# Side-chain preferences of a minibinder against a GIY-YIG domain-containing protein

The starting design is a 72-residue minibinder that lays a short strand and a helical body against a GIY-YIG domain-containing protein from Thioalkalivibrio. All structures and outcomes here are computed predictions, and no binding has been measured.

Starting design: QELSYDEAREMLFDSFRGDLKDESPEFVKAIMKAGDELIKKYGSLDKIMEAFEKRYAEIFEEFEKRKKAANQ

Target: MIVASPQPWYVYLLECRGARVYTGVTPRLEARLAAHRAGRGARFTRMYPPEQLLGAKVFPGHGEALREEQRIKRLPPAEKRRLAATWKRQNDGPEGTLDHEA

The two are predicted to dock like this:
């Protein structure tokens, strides 16, 4: 038996070396971003280090975020960038680690 | 709210699906073993997720070191 509190889930887009865009999903946005920036998040972001957070979108639950992540990762990078720009206007996101990253 | 073991496991690993896509079978197996150990250890999804984030990073770095040692 595992106790869980309701919590938001995030889909996020990282701009990585070589104009690549990484798409991820997580309920712990700050921790995942820190792991990617440190080179310990995924093979993709180890090989193509993140250069900035393009945006993150909050969802009320796990299933909605997963469906959106699946859809987004198939988009061309230019469309991912355009989408992330709309998220910044709609969603201020978690303020901690995101505000301190250049 | 209460989750079964299988529900907690699904939520845990789904939050890393994209991160694991291109990893070796050996890495994925190590990650899944670590996740299962933490689910058995803690009764709170928040604690499981927090501990797993640290374990993932540690295991990831261990495998990167093994690759470098094997390629010398």
């Amino acid at each position: 038996m595992i106790v869980a509190s309701p919590q938001p889930w995030y889909v996020y887009l990282l701009e990585c070396r070589g104009a690549r865009v990484y798409t991820g999903v997580t309920p712990r946005l700050e921790a995942r971003l820190a792991a990617h920036r440190a080179g310990r998040g995924a093979r993709f972001t180890r090989m193509y280090p993140p250069e900035q957070l393009l945006g993150a979108k909050v969802f009320p639950g796990h299933g909605e975020a997963l469906r959106e992540e699946q859809r987004i990762k198939r988009l061309p990078p230019a469309e991912k960038r355009r989408l992330a720009a709309t998220w910044k206007r709609q969603n201020d996101g978690p303020e901690g680690t995101l505000d301190h990253e250049a | 709210q209460e989750l079964s073991y299988d529900e907690a496991r699904e939520m845990l690993f789904d939050s890393f699906r994209g991160d694991l896509k291109d990893e070796s079978p050996e890495f994925v197996k190590a990650i899944m073993k670590a996740g299962d150990e933490l689910i058995k250890k803690y009764g709170s999804l928040d604690k499981i997720m927090e501990a797993f984030e640290k374990r993932y990073a540690e295991i990831f770095e261990e495998f990167e070191k093994r690759k470098k040692a094997a390629n010398q």

The binder's strand pairs with the target's N-terminal strand, Ile2 to Ala4. Its first helix covers target Trp9 and His62, its second approaches target Tyr22 and Lys73, and its fourth runs along a basic surface that includes target Arg28, Arg32, Arg40 and Arg46. Each round makes two substitutions in the current lead, initially this design.

## The fourth helix and its neighbours

Round 1 combines Leu45→Pro and Glu64→Asp. Leu45 forms a backbone hydrogen bond with target Val3 and rests on target Ala4, while Glu64 contacts target Arg46. Swapped into the current lead, the pair severely impairs predicted binding. No reliable complex emerges, possibly because proline lacks the amide hydrogen that the backbone bond may need.

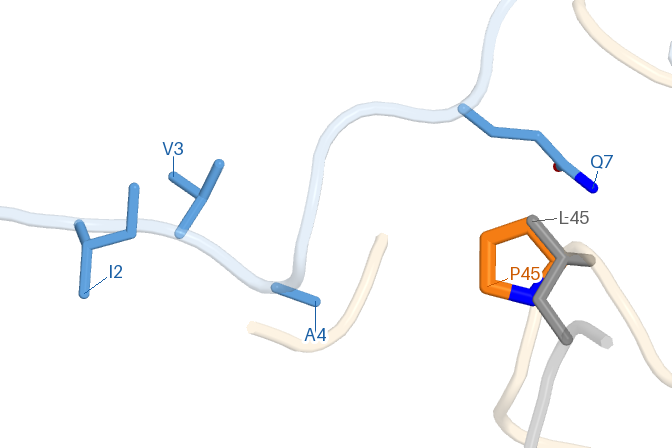
Leu45→Pro beside target Ile2, Val3 and Ala4, with the old side chain gray, the new one orange and target residues blue. The close-ups each come from a single predicted structure, whose polar contacts are dashed; some don't hold up in repeat predictions, and the text doesn't count them.

Round 2 makes Phe16→Trp, against target Arg32, and Phe60→Tyr, among target Arg40, Ala42, Arg43 and Arg46. The predicted call is far worse. The binder cannot be placed with confidence, suggesting that at least one site resists a larger or more polar ring.

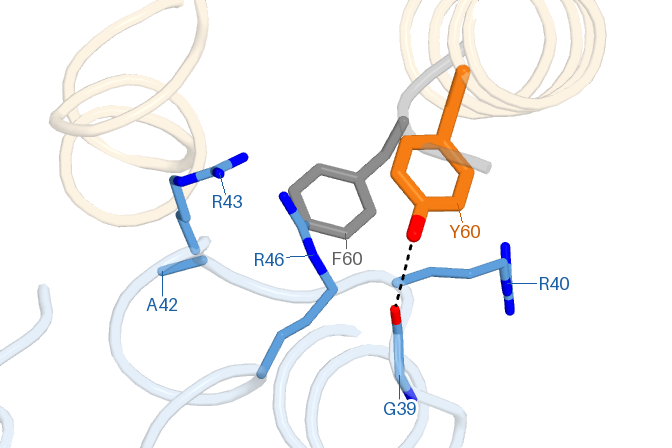
Phe60→Tyr among target Arg40, Ala42, Arg43 and Arg46.

Round 3 introduces Leu3→Ile, which alters a residue paired with target Ile2, and Glu53→Arg, at a salt bridge to target Arg32. Once these are made, the modelled interaction is badly undermined. The binding geometry is uncertain, but repulsion between arginines is a plausible contributor.

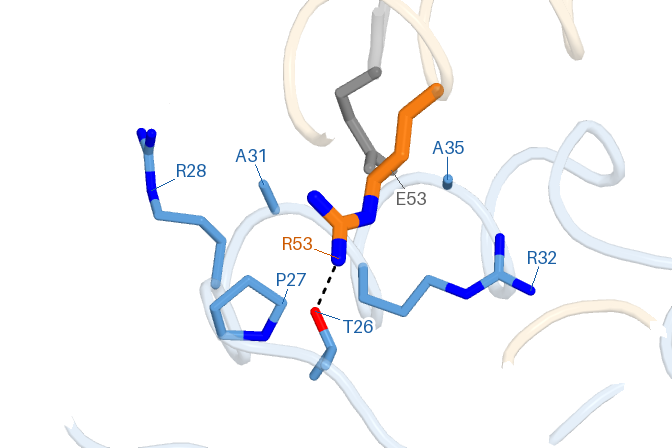
Glu53→Arg near target Arg28, Ala31 and Arg32.

## The second helix and the strand pairing

Round 4 tests Glu10→Ser and Gly18→Asp, at positions that only graze target His62 and Tyr22, respectively. Together they greatly boost predicted binding, and both are carried forward. Ser10 remains peripheral, whereas Asp18 hydrogen-bonds to target Tyr22 and forms a salt bridge with target Lys73, despite the nearby negative charge of target Glu69. Binder Asp19 gives up its own bond to that tyrosine, and binder Glu53 leaves target Arg32. The new polar contacts make Asp18 the likelier contributor, although its effect is not isolated.

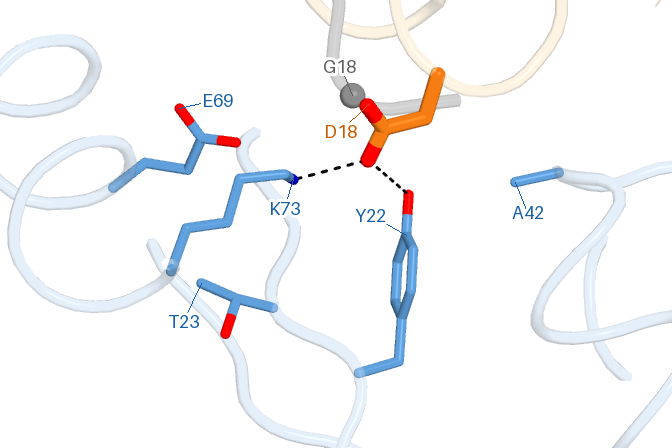
Gly18→Asp beside target Tyr22, Glu69 and Lys73.

Round 5 pairs Arg17→Leu with Gly43→Trp. Arg17 now forms a salt bridge with target Glu69, and Gly43 bonds to the backbone of target Val3. The prediction comes out worse. Trp43 keeps the backbone bond, but Leu17 finds no lasting partner, so the lost charge pair may matter.

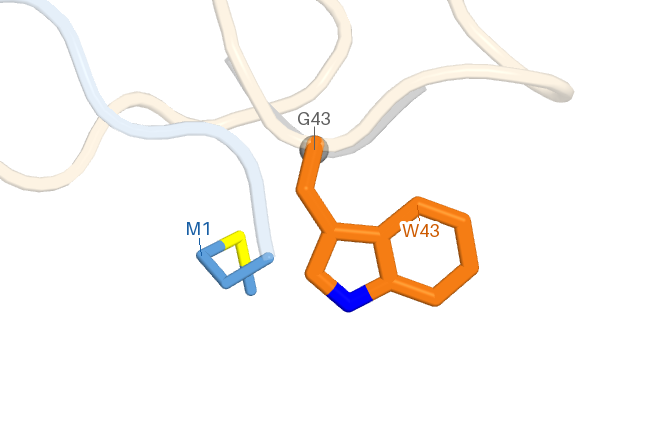
Gly43→Trp near target Met1.

Round 6 makes Glu2→Asp and Ala8→Ile, which lie against target Met1 and Ile2, respectively. With both in place, the computed interaction is greatly weakened. Asp2 makes only glancing contact, and although Ile8 still meets target Ile2, binder Leu3 and Gly43 lose their backbone bonds to the target. The bulkier isoleucine may push the strands apart.

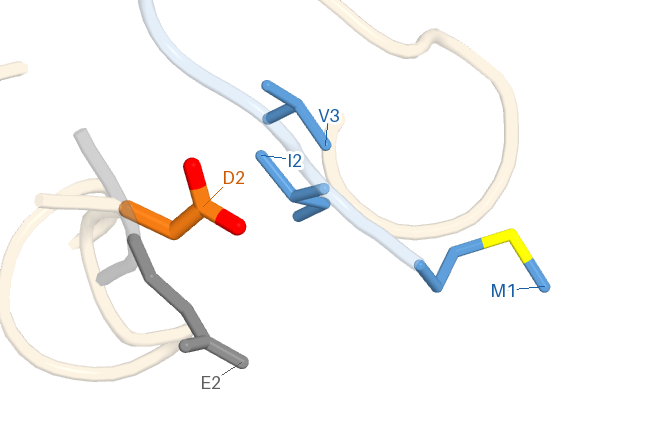
Glu2→Asp beside target Met1, Ile2 and Val3.

## The aromatic residues near target Arg40

Round 7 combines Asp22→Tyr, against target Arg43, with Phe60→Lys, against target Arg40 and Arg46. These substitutions sharply impair predicted binding. Tyr22 keeps its neighbour, but Lys60 brings positive charge close to target Arg46, probably exchanging favourable packing for repulsion.

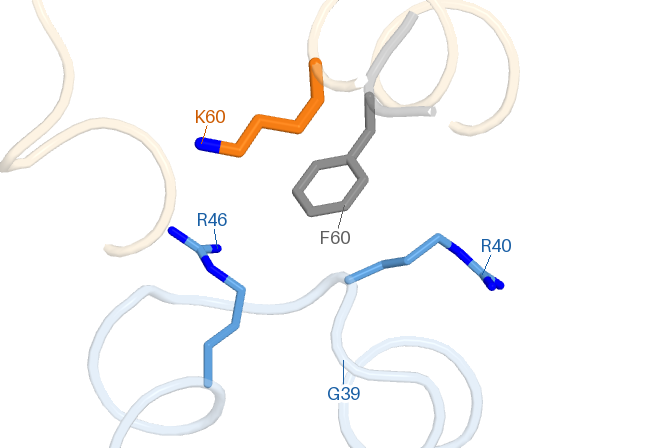
Phe60→Lys near target Arg40 and Arg46.

Round 8 tries Phe60→Gln at the same arginines, together with Arg17→Tyr at the salt bridge to target Glu69. The computed verdict is far worse. With no dependable model of the complex, the loss of the ring and of the charge pair are only candidate explanations.

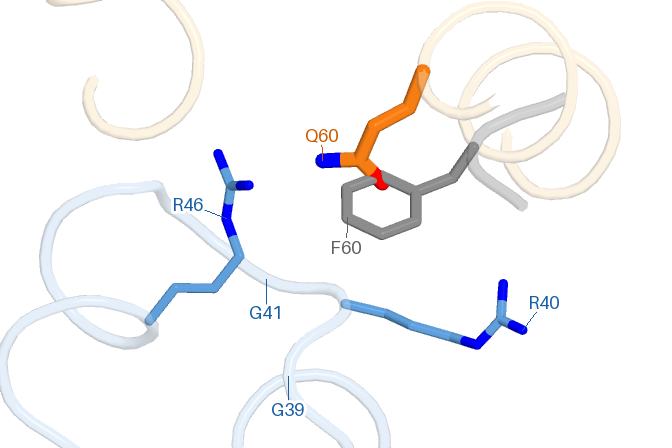
Phe60→Gln near target Arg40, Gly41 and Arg46.

Round 9 introduces Ile39→Phe and Tyr56→Asn. Ile39 sits against target Ile2, while Tyr56 just brushes target Arg40. Once they are replaced, the predicted interaction is severely undermined. No clear binding mode remains, perhaps reflecting crowding at the target strand or poorer packing within the binder.

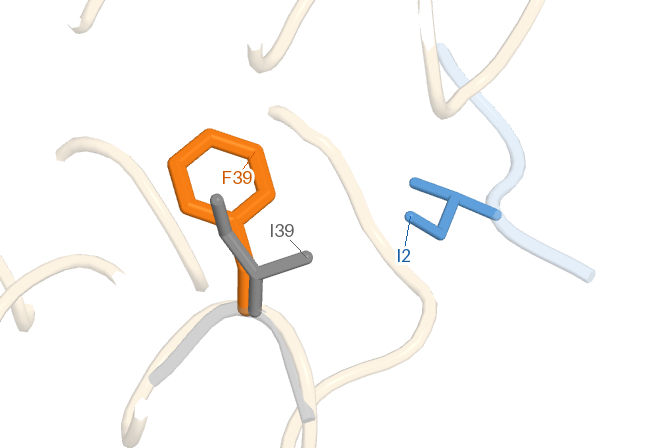
Ile39→Phe beside target Ile2, with the variant laid onto the earlier design's pose.

## The strand edge and the central surface

Round 10 makes Glu2→Asn, next to target Met1, and Asp18→Asn, at the contacts with target Tyr22 and Lys73. In the current lead, the pair strongly impairs modelled binding. Asn2 stays on the methionine. Asn18 hydrogen-bonds to target Thr23, Glu69 and Lys73, but lacks the salt bridge and the hydrogen bond to target Tyr22. Neutral hydrogen bonds may be a poor replacement for the carboxylate's interactions.

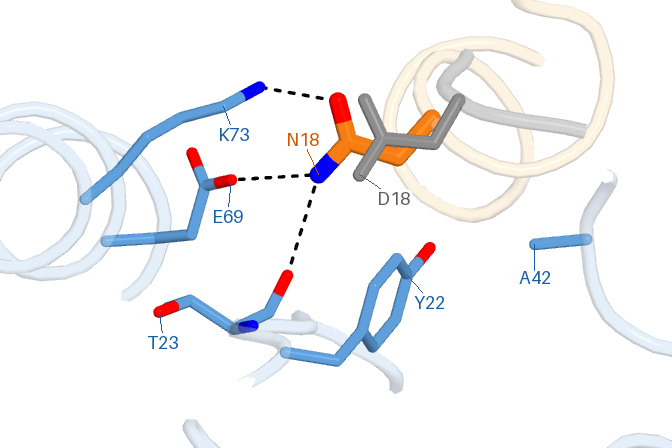
Asp18→Asn among target Tyr22, Thr23, Glu69 and Lys73.

Round 11 tests Glu2→Lys and Phe16→Tyr, which contact target Met1 and Arg32, respectively. The predicted call is better, and both join the current lead. Each new side chain keeps the same partner, while binder Met49 loses contact with target Trp9. The contacts do not explain the gain.

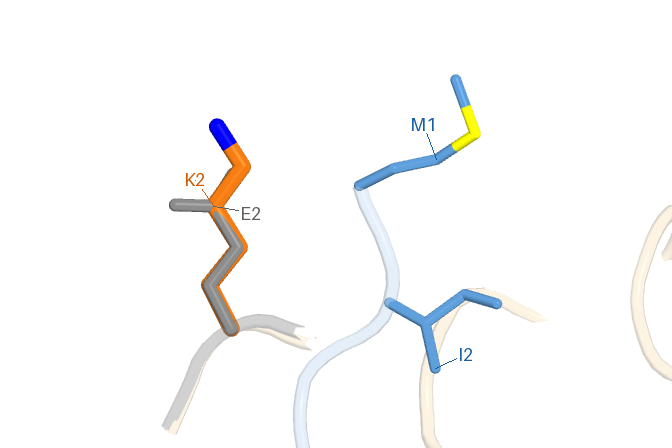
Glu2→Lys beside target Met1 and Ile2.

Round 12 combines Lys2→Tyr, on target Met1, with Met49→Glu, on target Pro27 and Arg28. After these substitutions, the expected interaction is weakened. Tyr2 shifts to target Val3, and Glu49 keeps target Arg28 and hydrogen-bonds to target Gln7 but leaves the proline. Nonpolar packing may be worth more here than the new bond.

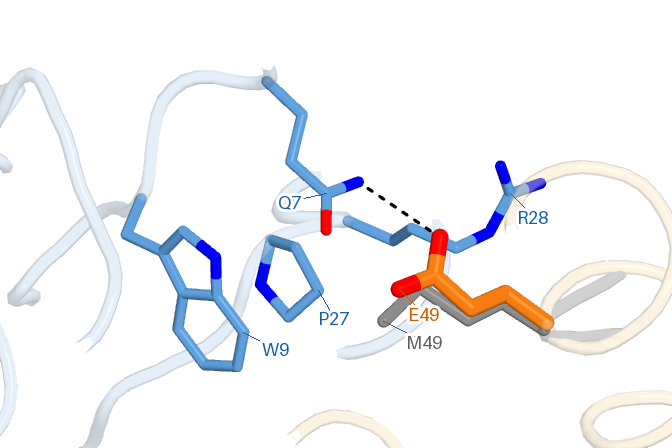
Met49→Glu among target Gln7, Trp9, Pro27 and Arg28.

Round 13 makes Met11→Leu and Glu53→Val. Met11 lies against target Trp9 and His62, and Glu53 now forms a salt bridge with target Arg28. The exchange greatly impairs predicted binding. Leu11 retains both neighbours while Val53 has no consistent contact, which points to the missing salt bridge, though a poorer leucine fit remains possible.

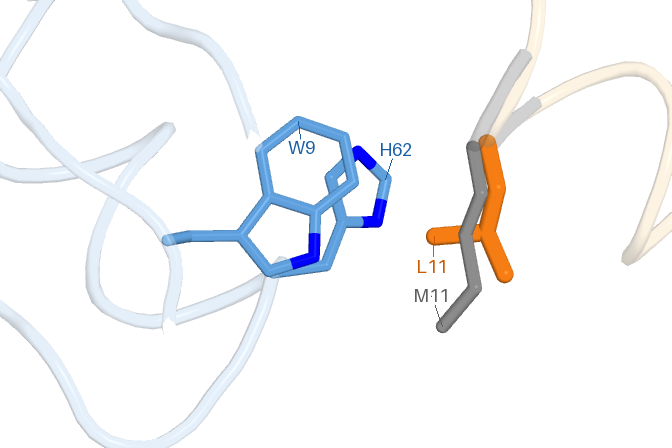
Met11→Leu beside target Trp9 and His62.

## The arginine-rich surface

Round 14 introduces Asp19→Gly and Asp22→Ser. Asp19 pairs with target Arg32 and rests on target Gly41 and Ala42, while Asp22 meets target Arg43. The prediction is far worse. Both replacements only skim the surface, and binder Asp18 and Glu23 lose their bonds to target Tyr22 and Arg46, although binder Glu64 picks up the latter. The aspartates may help position this whole segment.

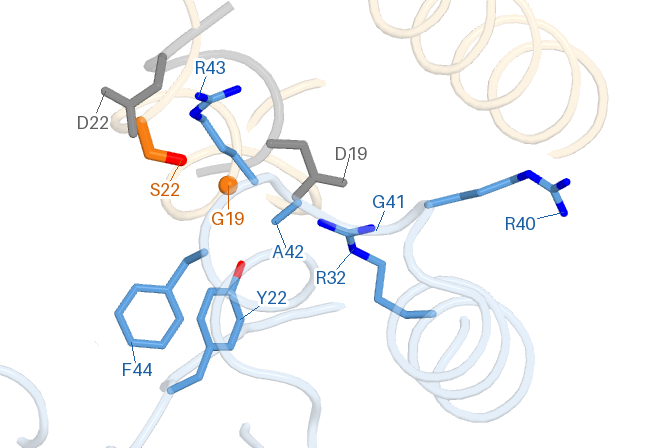
Asp19→Gly and Asp22→Ser near target Tyr22, Arg32, Ala42 and Arg43.

Round 15 pairs Glu23→Ile, at a salt bridge to target Arg46, with Ala57→Glu, against target Arg40. Once both are made, the modelled interaction is heavily undermined. Neither new residue engages its arginine closely, and binder Phe60 loses target Arg46. An added acid apparently cannot replace a well-placed one.

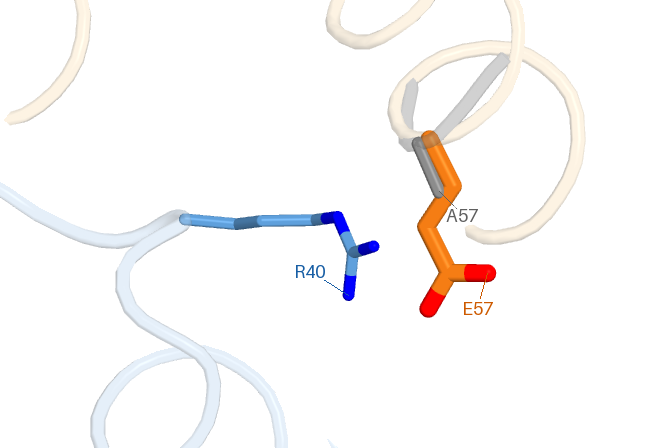
Ala57→Glu beside target Arg40.

Round 16 tests Tyr16→Glu, against target Arg32, and Glu53→Asp, at the bridge to target Arg28. Swapped in together, they severely impair computed binding. The binder has no trustworthy placement; the ring may be missed, or aspartate may be too short to reach its partner.

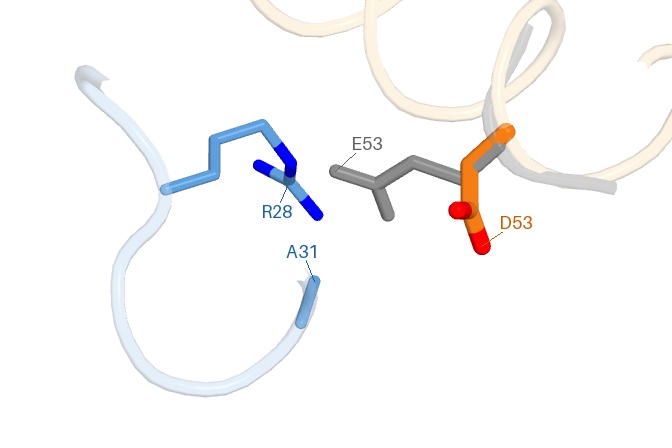
Glu53→Asp near target Arg28 and Ala31, with the variant laid onto the earlier design's pose.

Round 17 makes Gly43→Asn, at the backbone bond to target Val3, and Phe60→Asp, against target Arg40 and Arg46. The modelled verdict is far worse. Asn43 keeps its bond and Asp60 forms salt bridges with target Arg43 and Arg46, but binder Glu61 loses its bridge to target Arg40. Charge complementarity seems insufficient to replace a ring lying against the arginines.

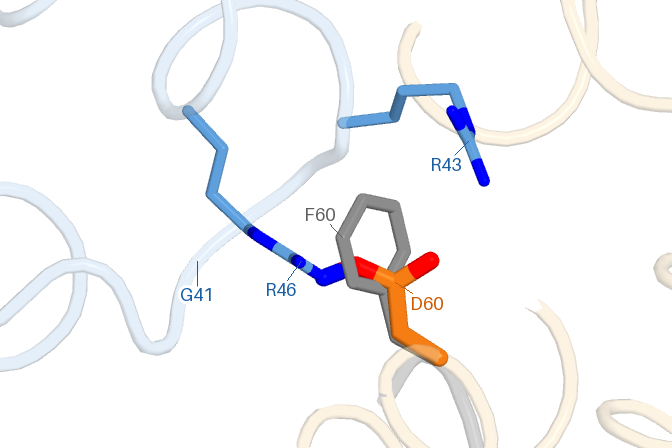
Phe60→Asp near target Gly41, Arg43 and Arg46, with the old binder laid onto the new pose.

## The binder's N-terminus

Round 18 combines Gln1→Tyr, at a backbone bond to target Ala4, with Glu23→Trp, at the bridge to target Arg46. With these in place, the predicted interaction is much weaker. Tyr1 keeps the bond and spreads over target Ala4, Ser5 and Pro6. Trp23 lies on the arginine, which binder Phe60 no longer touches, so losing that contact and the salt bridge may outweigh the added packing.

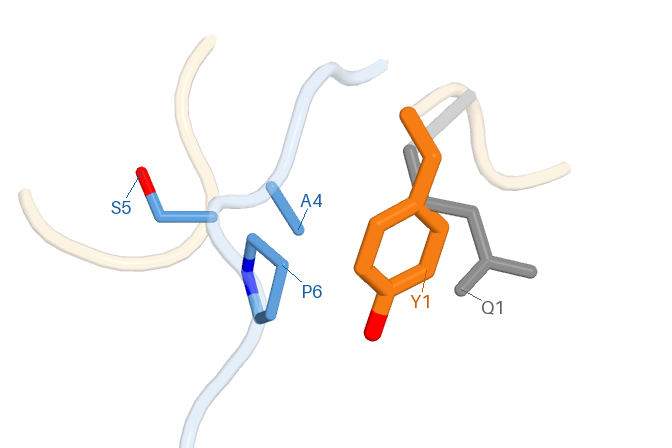
Gln1→Tyr beside target Ala4, Ser5 and Pro6.

Round 19 repeats Gln1→Tyr, now with Glu53→Tyr at the bridge to target Arg28. This pair sharply impairs expected binding. Tyr1 makes the same contacts, while Tyr53 moves to target Ala31. A lost salt bridge is again a plausible cause, although a cost from Tyr1 cannot be excluded.

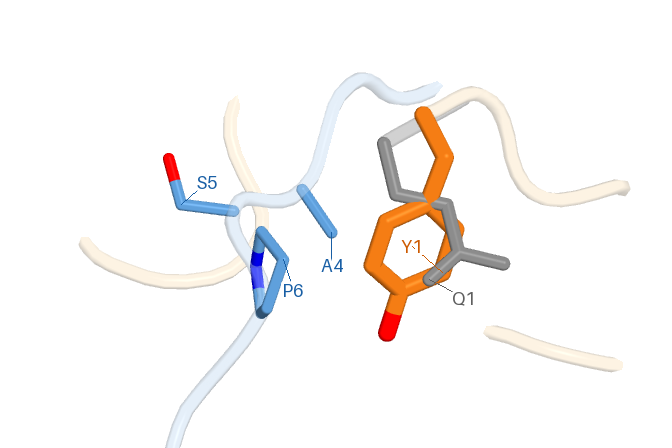
Gln1→Tyr alongside target Ala4, Ser5 and Pro6.

## The interface as a whole

The best-ranked design is that of round 11, carrying Glu2→Lys, Glu10→Ser, Phe16→Tyr and Gly18→Asp. It is predicted to bind far better than the start, and its interface is modelled with confidence.

Final design: QKLSYDEARSMLFDSYRDDLKDESPEFVKAIMKAGDELIKKYGSLDKIMEAFEKRYAEIFEEFEKRKKAANQ

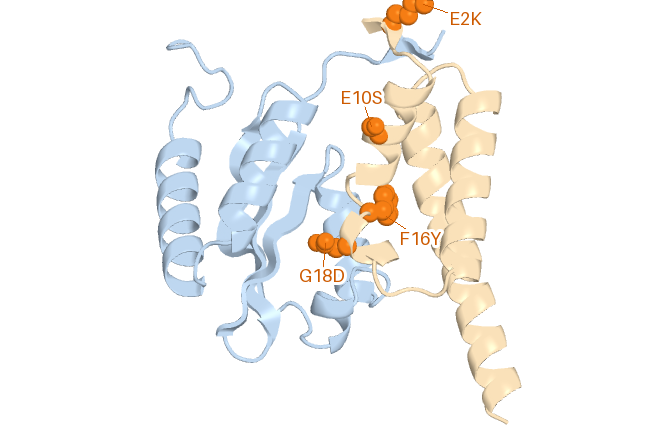
The final complex, with the target pale blue, the binder pale orange and side chains that differ from the start as orange spheres.

Because substitutions come in pairs, preferences at single positions remain inferences. At the target's N-terminal strand, the predictions favour intact backbone bonds from binder residues 1, 3, 43 and 45, with a small residue at 8. In the centre they favour binder Asp18 against target Tyr22 and Lys73, binder Arg17 opposite target Glu69, and methionines at binder positions 11 and 49.

The target's arginines appear to want both acids and rings. Binder Asp19, Glu23 and Glu53 pair with target Arg32, Arg46 and Arg28, respectively, while binder Tyr16 lies against target Arg32 and binder Phe60 against target Arg40 and Arg46. The predictions disfavour proline at binder position 45, added bulk beside target Ile2, shortening or neutralising the paired acids, and replacing binder Phe60, even with a residue that offers new salt bridges.